Researcher: The target is the TRAP-T-associated universal stress protein TeaD, from Desulfovibrionaceae.

Target sequence: MKIEKVLVPVDGSEYSRRAVEYAADFASMVGASVVLLTCRLEVTSLLSKELYEKAITDLDAHAEELLGPYKDIFAKAHVSVTEMVLGGIPEDTIMQVAKGENCDIIIMGSRGYSDIKGLFLGSTTHRVLQLAECPVTVIR

Starting minibinder: GRPKPRREAKLIVRGSESAGDVTATVDEDDDEDEDDRPFYITRGDVETAFTAKQLRSLPGVEVEDETVTIDLPDEVKDPVSLDAALFLQ

Predicted structure:
Amino acid sequence: MKIEKVLVPVDGSEYSRRAVEYAADFASMVGASVVLLTCRLEVTSLLSKELYEKAITDLDAHAEELLGPYKDIFAKAHVSVTEMVLGGIPEDTIMQVAKGENCDIIIMGSRGYSDIKGLFLGSTTHRVLQLAECPVTVIR
Amino acid sequence: GRPKPRREAKLIVRGSESAGDVTATVDEDDDEDEDDRPFYITRGDVETAFTAKQLRSLPGVEVEDETVTIDLPDEVKDPVSLDAALFLQ
Repeated sequence: MKIEKVLVPVDGSEYSRRAVEYAADFASMVGASVVLLTCRLEVTSLLSKELYEKAITDLDAHAEELLGPYKDIFAKAHVSVTEMVLGGIPEDTIMQVAKGENCDIIIMGSRGYSDIKGLFLGSTTHRVLQLAECPVTVIR
Repeated sequence: GRPKPRREAKLIVRGSESAGDVTATVDEDDDEDEDDRPFYITRGDVETAFTAKQLRSLPGVEVEDETVTIDLPDEVKDPVSLDAALFLQ
């Protein structure tokens, strides 16, 4: 098995930051590139076209600010990064990107922003472990 | 879905013994296809889920029943270096 592309889903939580730090070291050592993914909220199609487009623009700008510190970590490690911001259910989006971008491994945090503190695997991470067709590395 | 309970699998690590504690677990009771059976390899705060087929594709890794054997280079000292060594060989 050869690792050329690593999927790193993030949500701005401390768990995501630890996953990014691990992924930067790992990708640097194996010579892999990273797909850095965050999932944003979907916006209802019931809005007027102008309101819909403004909401998407605002959400995308917020996601880009969230990704900035992570990009800096990868840049310092000399790891090539492709950023992706997508709407949708996180675990479904992660699976779609892993397949569509031909990712060889997923590296993610054990929990996300909204998960119960100090408990178990977060709900998104648990679902990714069930659904993924490639290895999944989980960072605590 | 409900988290499945896990039980220990046999893990034999050869080579660097300073990589810290490495353990293997499997889900209890419900794997119908041996190639698709997940193994969870835990080292410190890092855990990787592999299918048996994925583990067998790694250099220096053998899987027979619920036994995983991993041959490591002598110079592996931490979880990320162990993971890199698994995929580079």

All structures and binding outcomes here are computed predictions, not measurements.

Would you expect p.Pro38Lys to loosen the binder's hold on the target?

Modeller: No, it tightens the predicted hold, and this candidate becomes the template. Pro38, in the binder's fourth strand, has no lasting target contact. Lysine's long, amine-tipped side chain hydrogen-bonds to the backbone of target Leu129 and Gln130, while binder Pro3 settles against target His126. Either change may contribute.

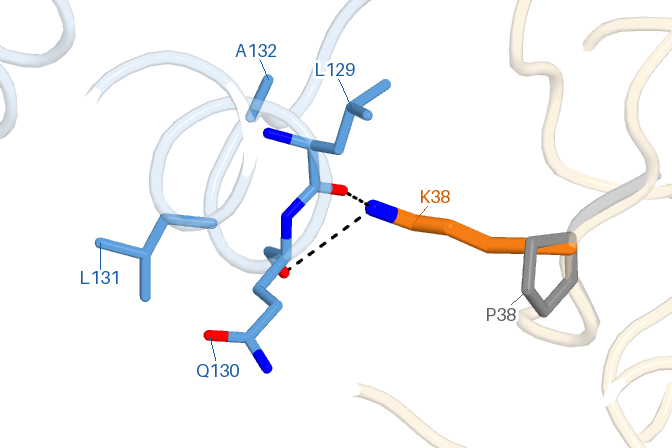
The p.Pro38Lys edit near target Leu129, Gln130, Leu131 and Ala132, with the old side chain gray, the new orange and target residues blue. Only one of the repeated predictions is pictured each time, with dashes for its possible hydrogen bonds; some don't hold up in repeat predictions, and the text doesn't count them.

Researcher: Does p.Thr42Glu/p.Gln54Glu/p.Pro79Ala/p.Val80Ile make it stick better?

Modeller: No, predicted binding is far worse, with no reliable placement on the target. In the template, Gln54 in the first helix hydrogen-bonds to target Glu133's backbone, and Val80 in the second nestles among target Tyr22, Asp25, Phe26 and Met29. Glutamate might be repelled by Glu133, but the four edits cannot be separated.

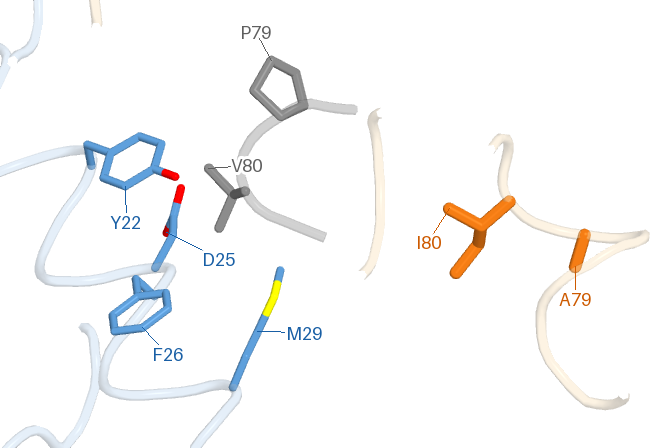
The p.Val80Ile/p.Pro79Ala edits, overlaid on the template's pose, near target Tyr22, Asp25, Phe26 and Met29.

Researcher: Would p.Arg2Phe be preferred over the template?

Modeller: No, neither is predicted to bind better, so the template stays. Arg2, in the binder's opening loop, only grazes target His126. Phenylalanine merely brushes His126 and Gln130, apparently finding nowhere to bury its ring.

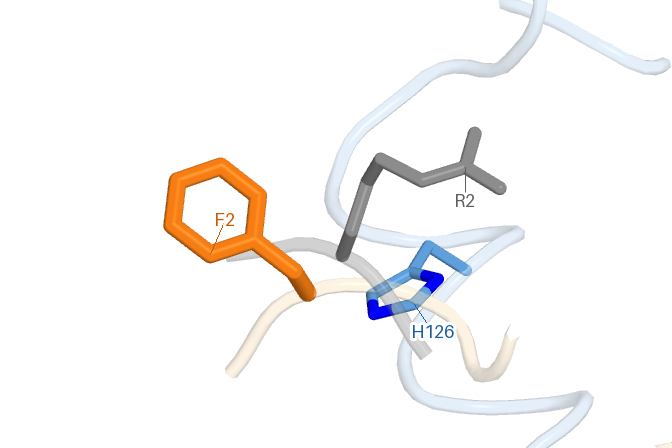
The p.Arg2Phe edit beside target His126.

Researcher: True or false: p.Pro3Arg/p.Arg43Trp/p.Ser81Gln/p.Asp83Leu weakens binding.

Modeller: False, predicted binding is stronger, and all four edits enter the template. Arg3 keeps proline's contact with target His126 and also lies against target Leu121, hydrogen-bonding to its backbone. In the second helix, Leu83 trades aspartate's hydrogen bond to target Tyr22 for nonpolar contact with Tyr22 and Thr137, still touching Phe26, which binder Ala84 now meets too. Trp43 and Gln81 hardly engage the target. Arginine's reach and removing a charge beside aromatic rings are plausible benefits, but neither is isolated.

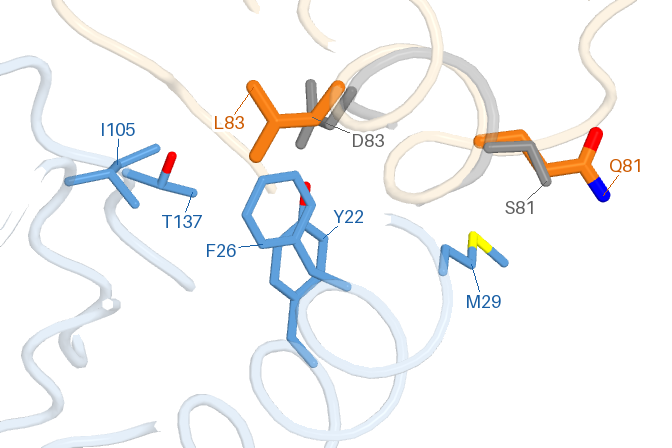
The p.Asp83Leu/p.Ser81Gln edits near target Tyr22, Phe26, Met29, Ile105 and Thr137.

Researcher: Would you expect p.Lys38Phe/p.Leu83Val/p.Phe87Leu/p.Leu88Phe to loosen the hold?

Modeller: Yes, the modelled hold is far looser. Phe38 loses lysine's hydrogen bonds, Val83 retains only target Phe26, and Phe88 touches target Val30 as leucine does. In the second helix, Phe87 spans target Met1, Ile3, Phe26 and Ile105, whereas Leu87 reaches only Ile3. Underfilling that hydrophobic patch may contribute, and a new salt bridge from binder Glu47 to target Arg140 does not rescue the candidate.

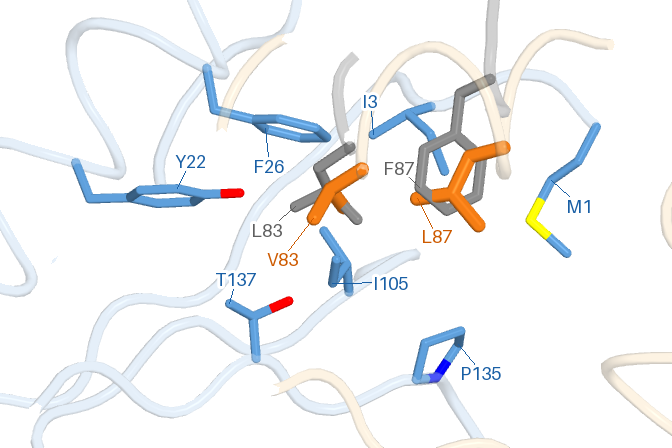
The p.Phe87Leu/p.Leu83Val edits near target Met1, Ile3, Tyr22, Phe26, Ile105, Pro135 and Thr137.

Researcher: Does p.Thr48Ile improve binding?

Modeller: No, predicted binding is far worse. Thr48 sits in the binder's fifth strand, which pairs with a target strand, and both touches and hydrogen-bonds to target Thr137. Isoleucine is similarly branched but lacks the hydroxyl, and only skims target Val136 and Thr137. Binder Phe87 also loses target Phe26, despite small gains nearby. This suggests a small polar side chain matters here.

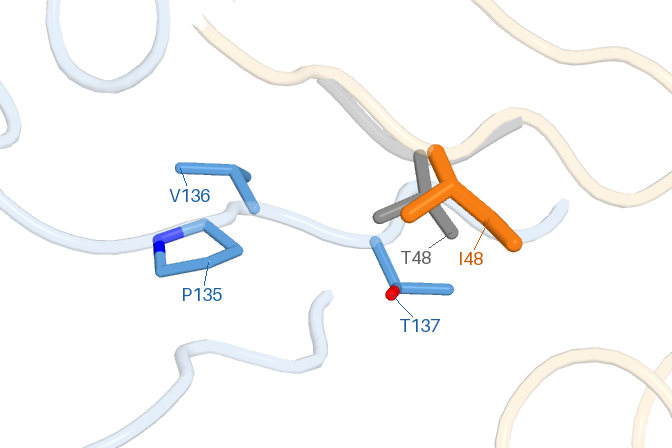
The p.Thr48Ile edit near target Pro135, Val136 and Thr137.

Researcher: Would p.Leu83Ala be preferred over the template?

Modeller: No, the predictions are about level, so leucine stays. Alanine keeps target Phe26 but gives up Tyr22 and Thr137, and binder Ala84 loses Phe26. Leucine's extra bulk therefore seems dispensable.

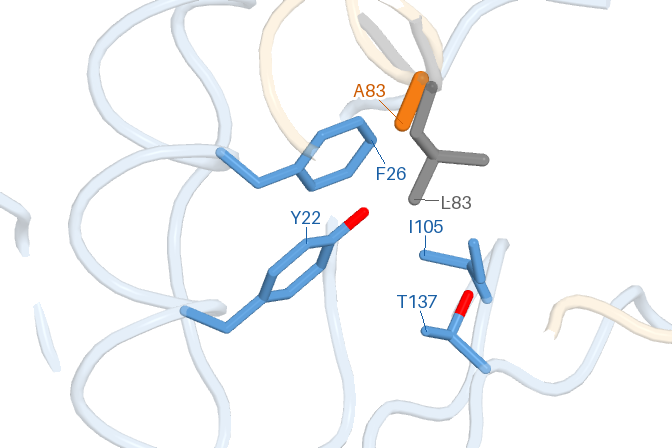
The p.Leu83Ala edit near target Tyr22, Phe26, Ile105 and Thr137.

Researcher: True or false: p.Arg3His/p.Glu47Arg/p.Ala49Glu/p.Pro79Glu makes a weaker binder.

Modeller: True, it is predicted to be much weaker, and its docking is uncertain. In the template, Arg3 reaches target Leu121, while Glu47 and Ala49 pair through their backbones with target Val138 and Val136. Histidine may fall short, or glutamate at 49 may disturb the pairing, but no single cause is established.

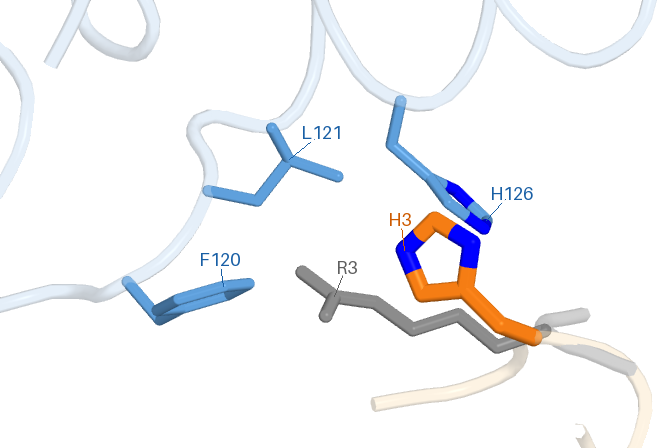
The p.Arg3His edit, overlaid on the template's pose, near target Phe120, Leu121 and His126.

Researcher: Would you expect p.Gln54His to loosen the hold?

Modeller: No, the predicted hold is essentially unchanged, and glutamine stays. Histidine can also donate a hydrogen bond, and it preserves the one to target Glu133's backbone, along with contacts to Cys134 and Pro135. Additionally touching target Met1 brings no evident gain.

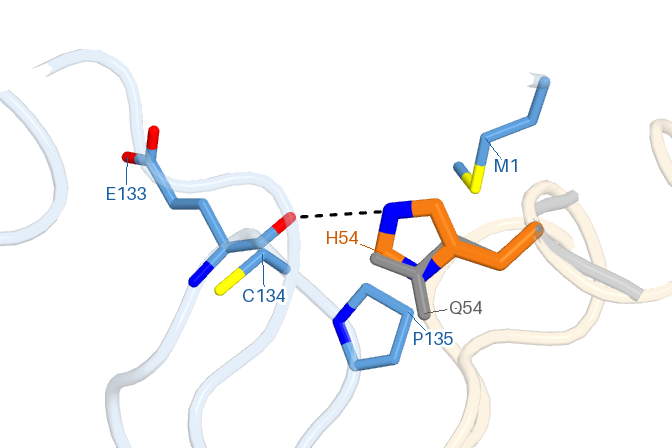
The p.Gln54His edit near target Met1, Glu133, Cys134 and Pro135.

Researcher: Does p.Glu47Trp make the binder stick better?

Modeller: No, modelled binding stays roughly where it was, so the edit is not kept. Tryptophan preserves the backbone hydrogen bond with target Val138 and lays its ring against Leu121, Leu129 and Val138. The contacts do not explain why that added hydrophobic surface brings nothing.

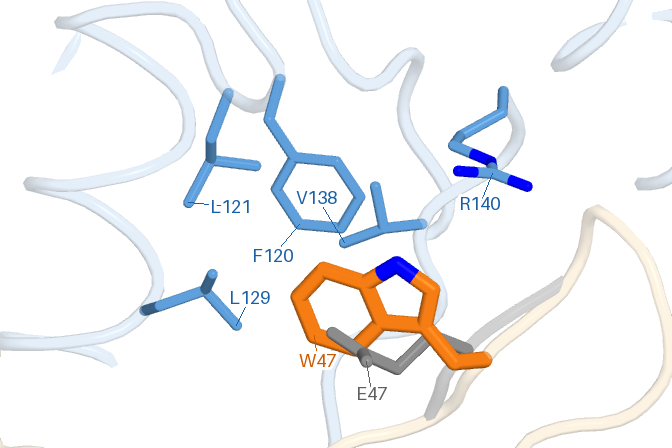
The p.Glu47Trp edit near target Phe120, Leu121, Leu129, Val138 and Arg140.

Researcher: Would p.Val46Leu/p.Glu47Gln/p.Ala84Met/p.Phe87Tyr be preferred over the template?

Modeller: No, the template is predicted to bind far better, and the candidate finds no convincing position. Template Val46 rests against target Tyr22 and Ile139, Ala84 against Phe26 and Met29, and Phe87 in its hydrophobic patch. All three grow, so crowding or a buried tyrosine hydroxyl could be responsible.

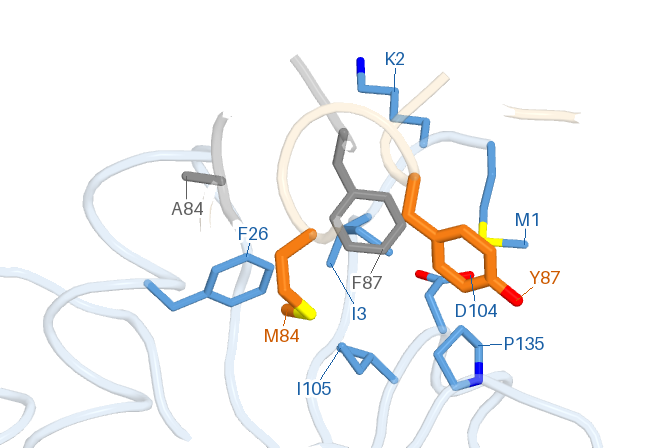
The p.Ala84Met/p.Phe87Tyr edits, overlaid on the template's pose, near target Met1, Lys2, Ile3, Phe26, Asp104, Ile105 and Pro135.

Researcher: True or false: p.Glu47Asp/p.Ala49Ile/p.Phe50Gln/p.Ser57Glu weakens binding.

Modeller: True, predicted binding is far weaker, with no trustworthy arrangement of the complex. Three edits fall in the pairing strand. Aspartate generally suits strands poorly, isoleucine needs more room than Ala49, and glutamine removes the ring that covers target Pro135. Any could matter, while Ser57 only brushes target Met1.

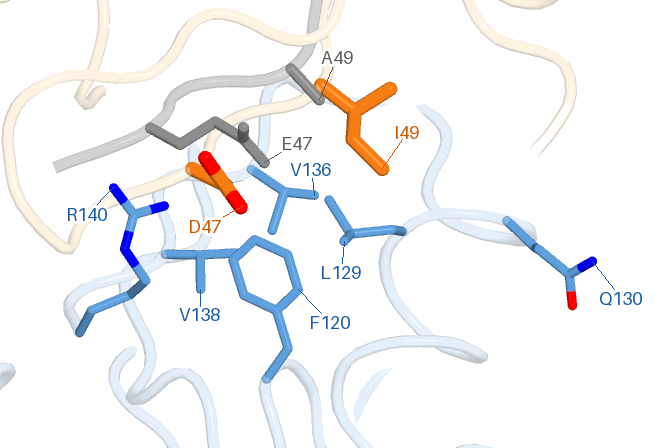
The p.Glu47Asp/p.Ala49Ile edits, overlaid on the template's pose, near target Phe120, Leu129, Gln130, Val136, Val138 and Arg140.

Researcher: Would you expect p.Lys38Trp to loosen the hold?

Modeller: No, the computed hold is about the same, and lysine remains. Tryptophan gives up the hydrogen bonds to the backbone of target Leu129 and Gln130 and leans on Ala132 instead. Nonpolar contact can apparently stand in for them.

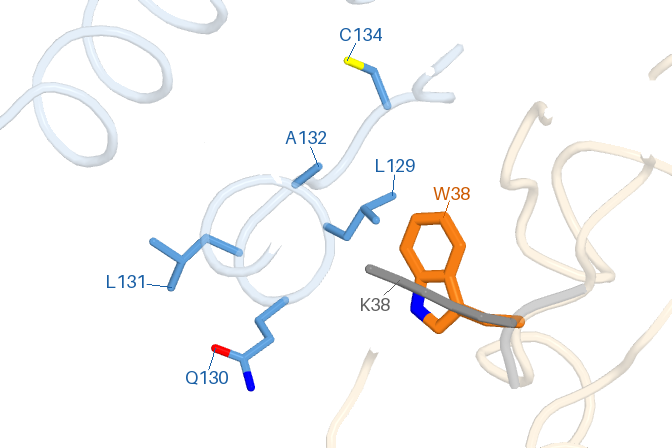
The p.Lys38Trp edit near target Leu129, Gln130, Leu131, Ala132 and Cys134.

Researcher: Does p.Leu83Met improve binding?

Modeller: No, predicted binding hardly moves, so the template stands. Flexible methionine retains only target Phe26, while binder Ser57 gains a backbone hydrogen bond with target Met1. As with alanine, losing target Tyr22 and Thr137 here seems to cost little.

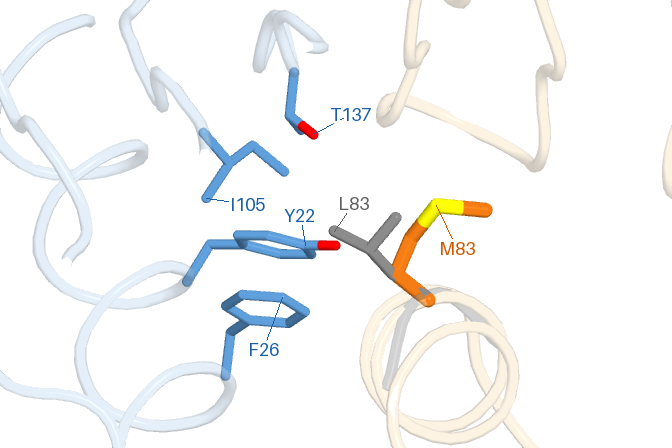
The p.Leu83Met edit near target Tyr22, Phe26, Ile105 and Thr137.

Researcher: Would p.Arg2Ser/p.Glu47Leu/p.Val80Leu/p.Leu83Ile be preferred over the template?

Modeller: No, neither has a predicted advantage, and the template is retained. Leu47 maintains the backbone pairing with target Val138, and Leu80 touches the same target residues as valine. Ser2 remains peripheral, and Ile83 only skims leucine's partners. The main contacts survive, which probably explains the tie.

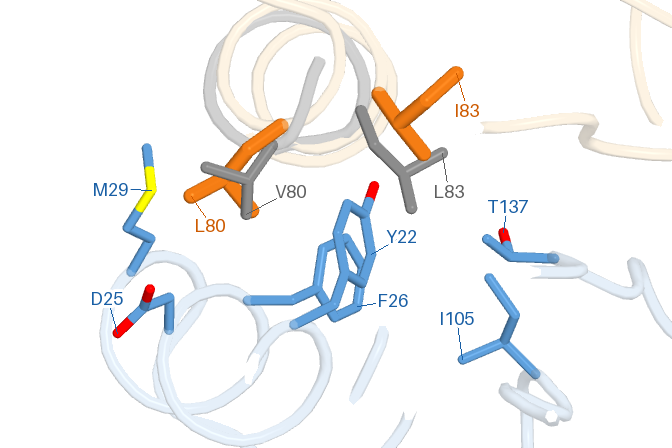
The p.Val80Leu/p.Leu83Ile edits near target Tyr22, Asp25, Phe26, Met29, Ile105 and Thr137.

Researcher: True or false: p.Phe50Tyr makes a weaker binder.

Modeller: False, its predicted binding barely shifts, and phenylalanine stays. Either ring rests against target Pro135, suggesting the hydroxyl adds little. Elsewhere, binder Leu83 exchanges target Thr137 for Ile105, and binder Pro79's backbone hydrogen-bonds to target Tyr22.

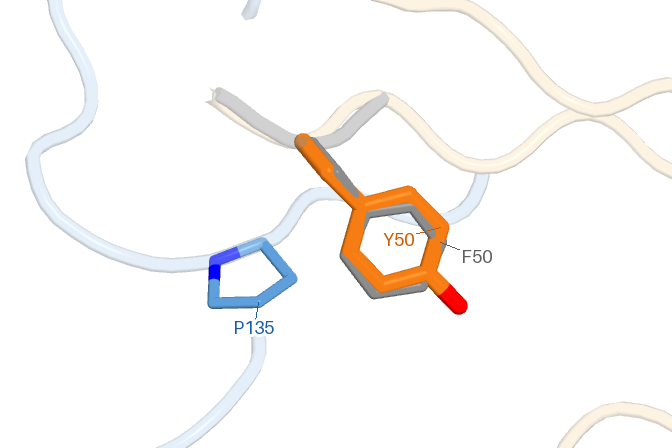
The p.Phe50Tyr edit beside target Pro135.

Researcher: Which design is best overall?

Modeller: The template carrying p.Pro3Arg/p.Pro38Lys/p.Arg43Trp/p.Ser81Gln/p.Asp83Leu. It is predicted to bind far better than the start, with a confidently modelled interface.

Final sequence: GRRKPRREAKLIVRGSESAGDVTATVDEDDDEDEDDRKFYITWGDVETAFTAKQLRSLPGVEVEDETVTIDLPDEVKDPVQLLAALFLQ

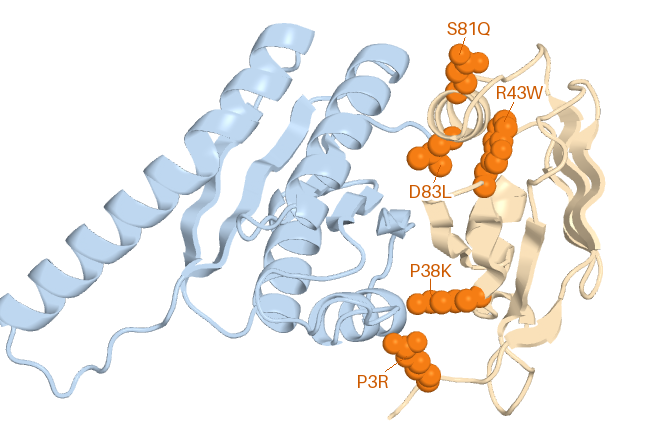
The final complex, with the target pale blue, the binder pale orange and side chains that differ from the start as orange spheres.

Researcher: What does this target want from a binder?

Modeller: The predictions favor a strand, binder residues 45 to 49, paired with target Val136, Val138 and Arg140, with Thr48 hydrogen-bonding to target Thr137. Beside it, they favor an aromatic ring at 50 and a hydrogen-bond donor at 54.

They also favor a nonpolar helix face, with Val80, Ala84, Phe87 and Leu88 covering the patch around target Phe26. Binder position 83 accepts several nonpolar sizes, and 47 tolerates glutamate, tryptophan or leucine. At the edge, lysine or tryptophan suits 38, and Arg3 makes useful-looking contacts, though it never appears as a lone edit.

The clearest thing to avoid is replacing Thr48 with hydroxyl-free isoleucine. Changing Ala49 or Phe87, or putting glutamate at 54, also looks risky, but those warnings rest only on combined edits.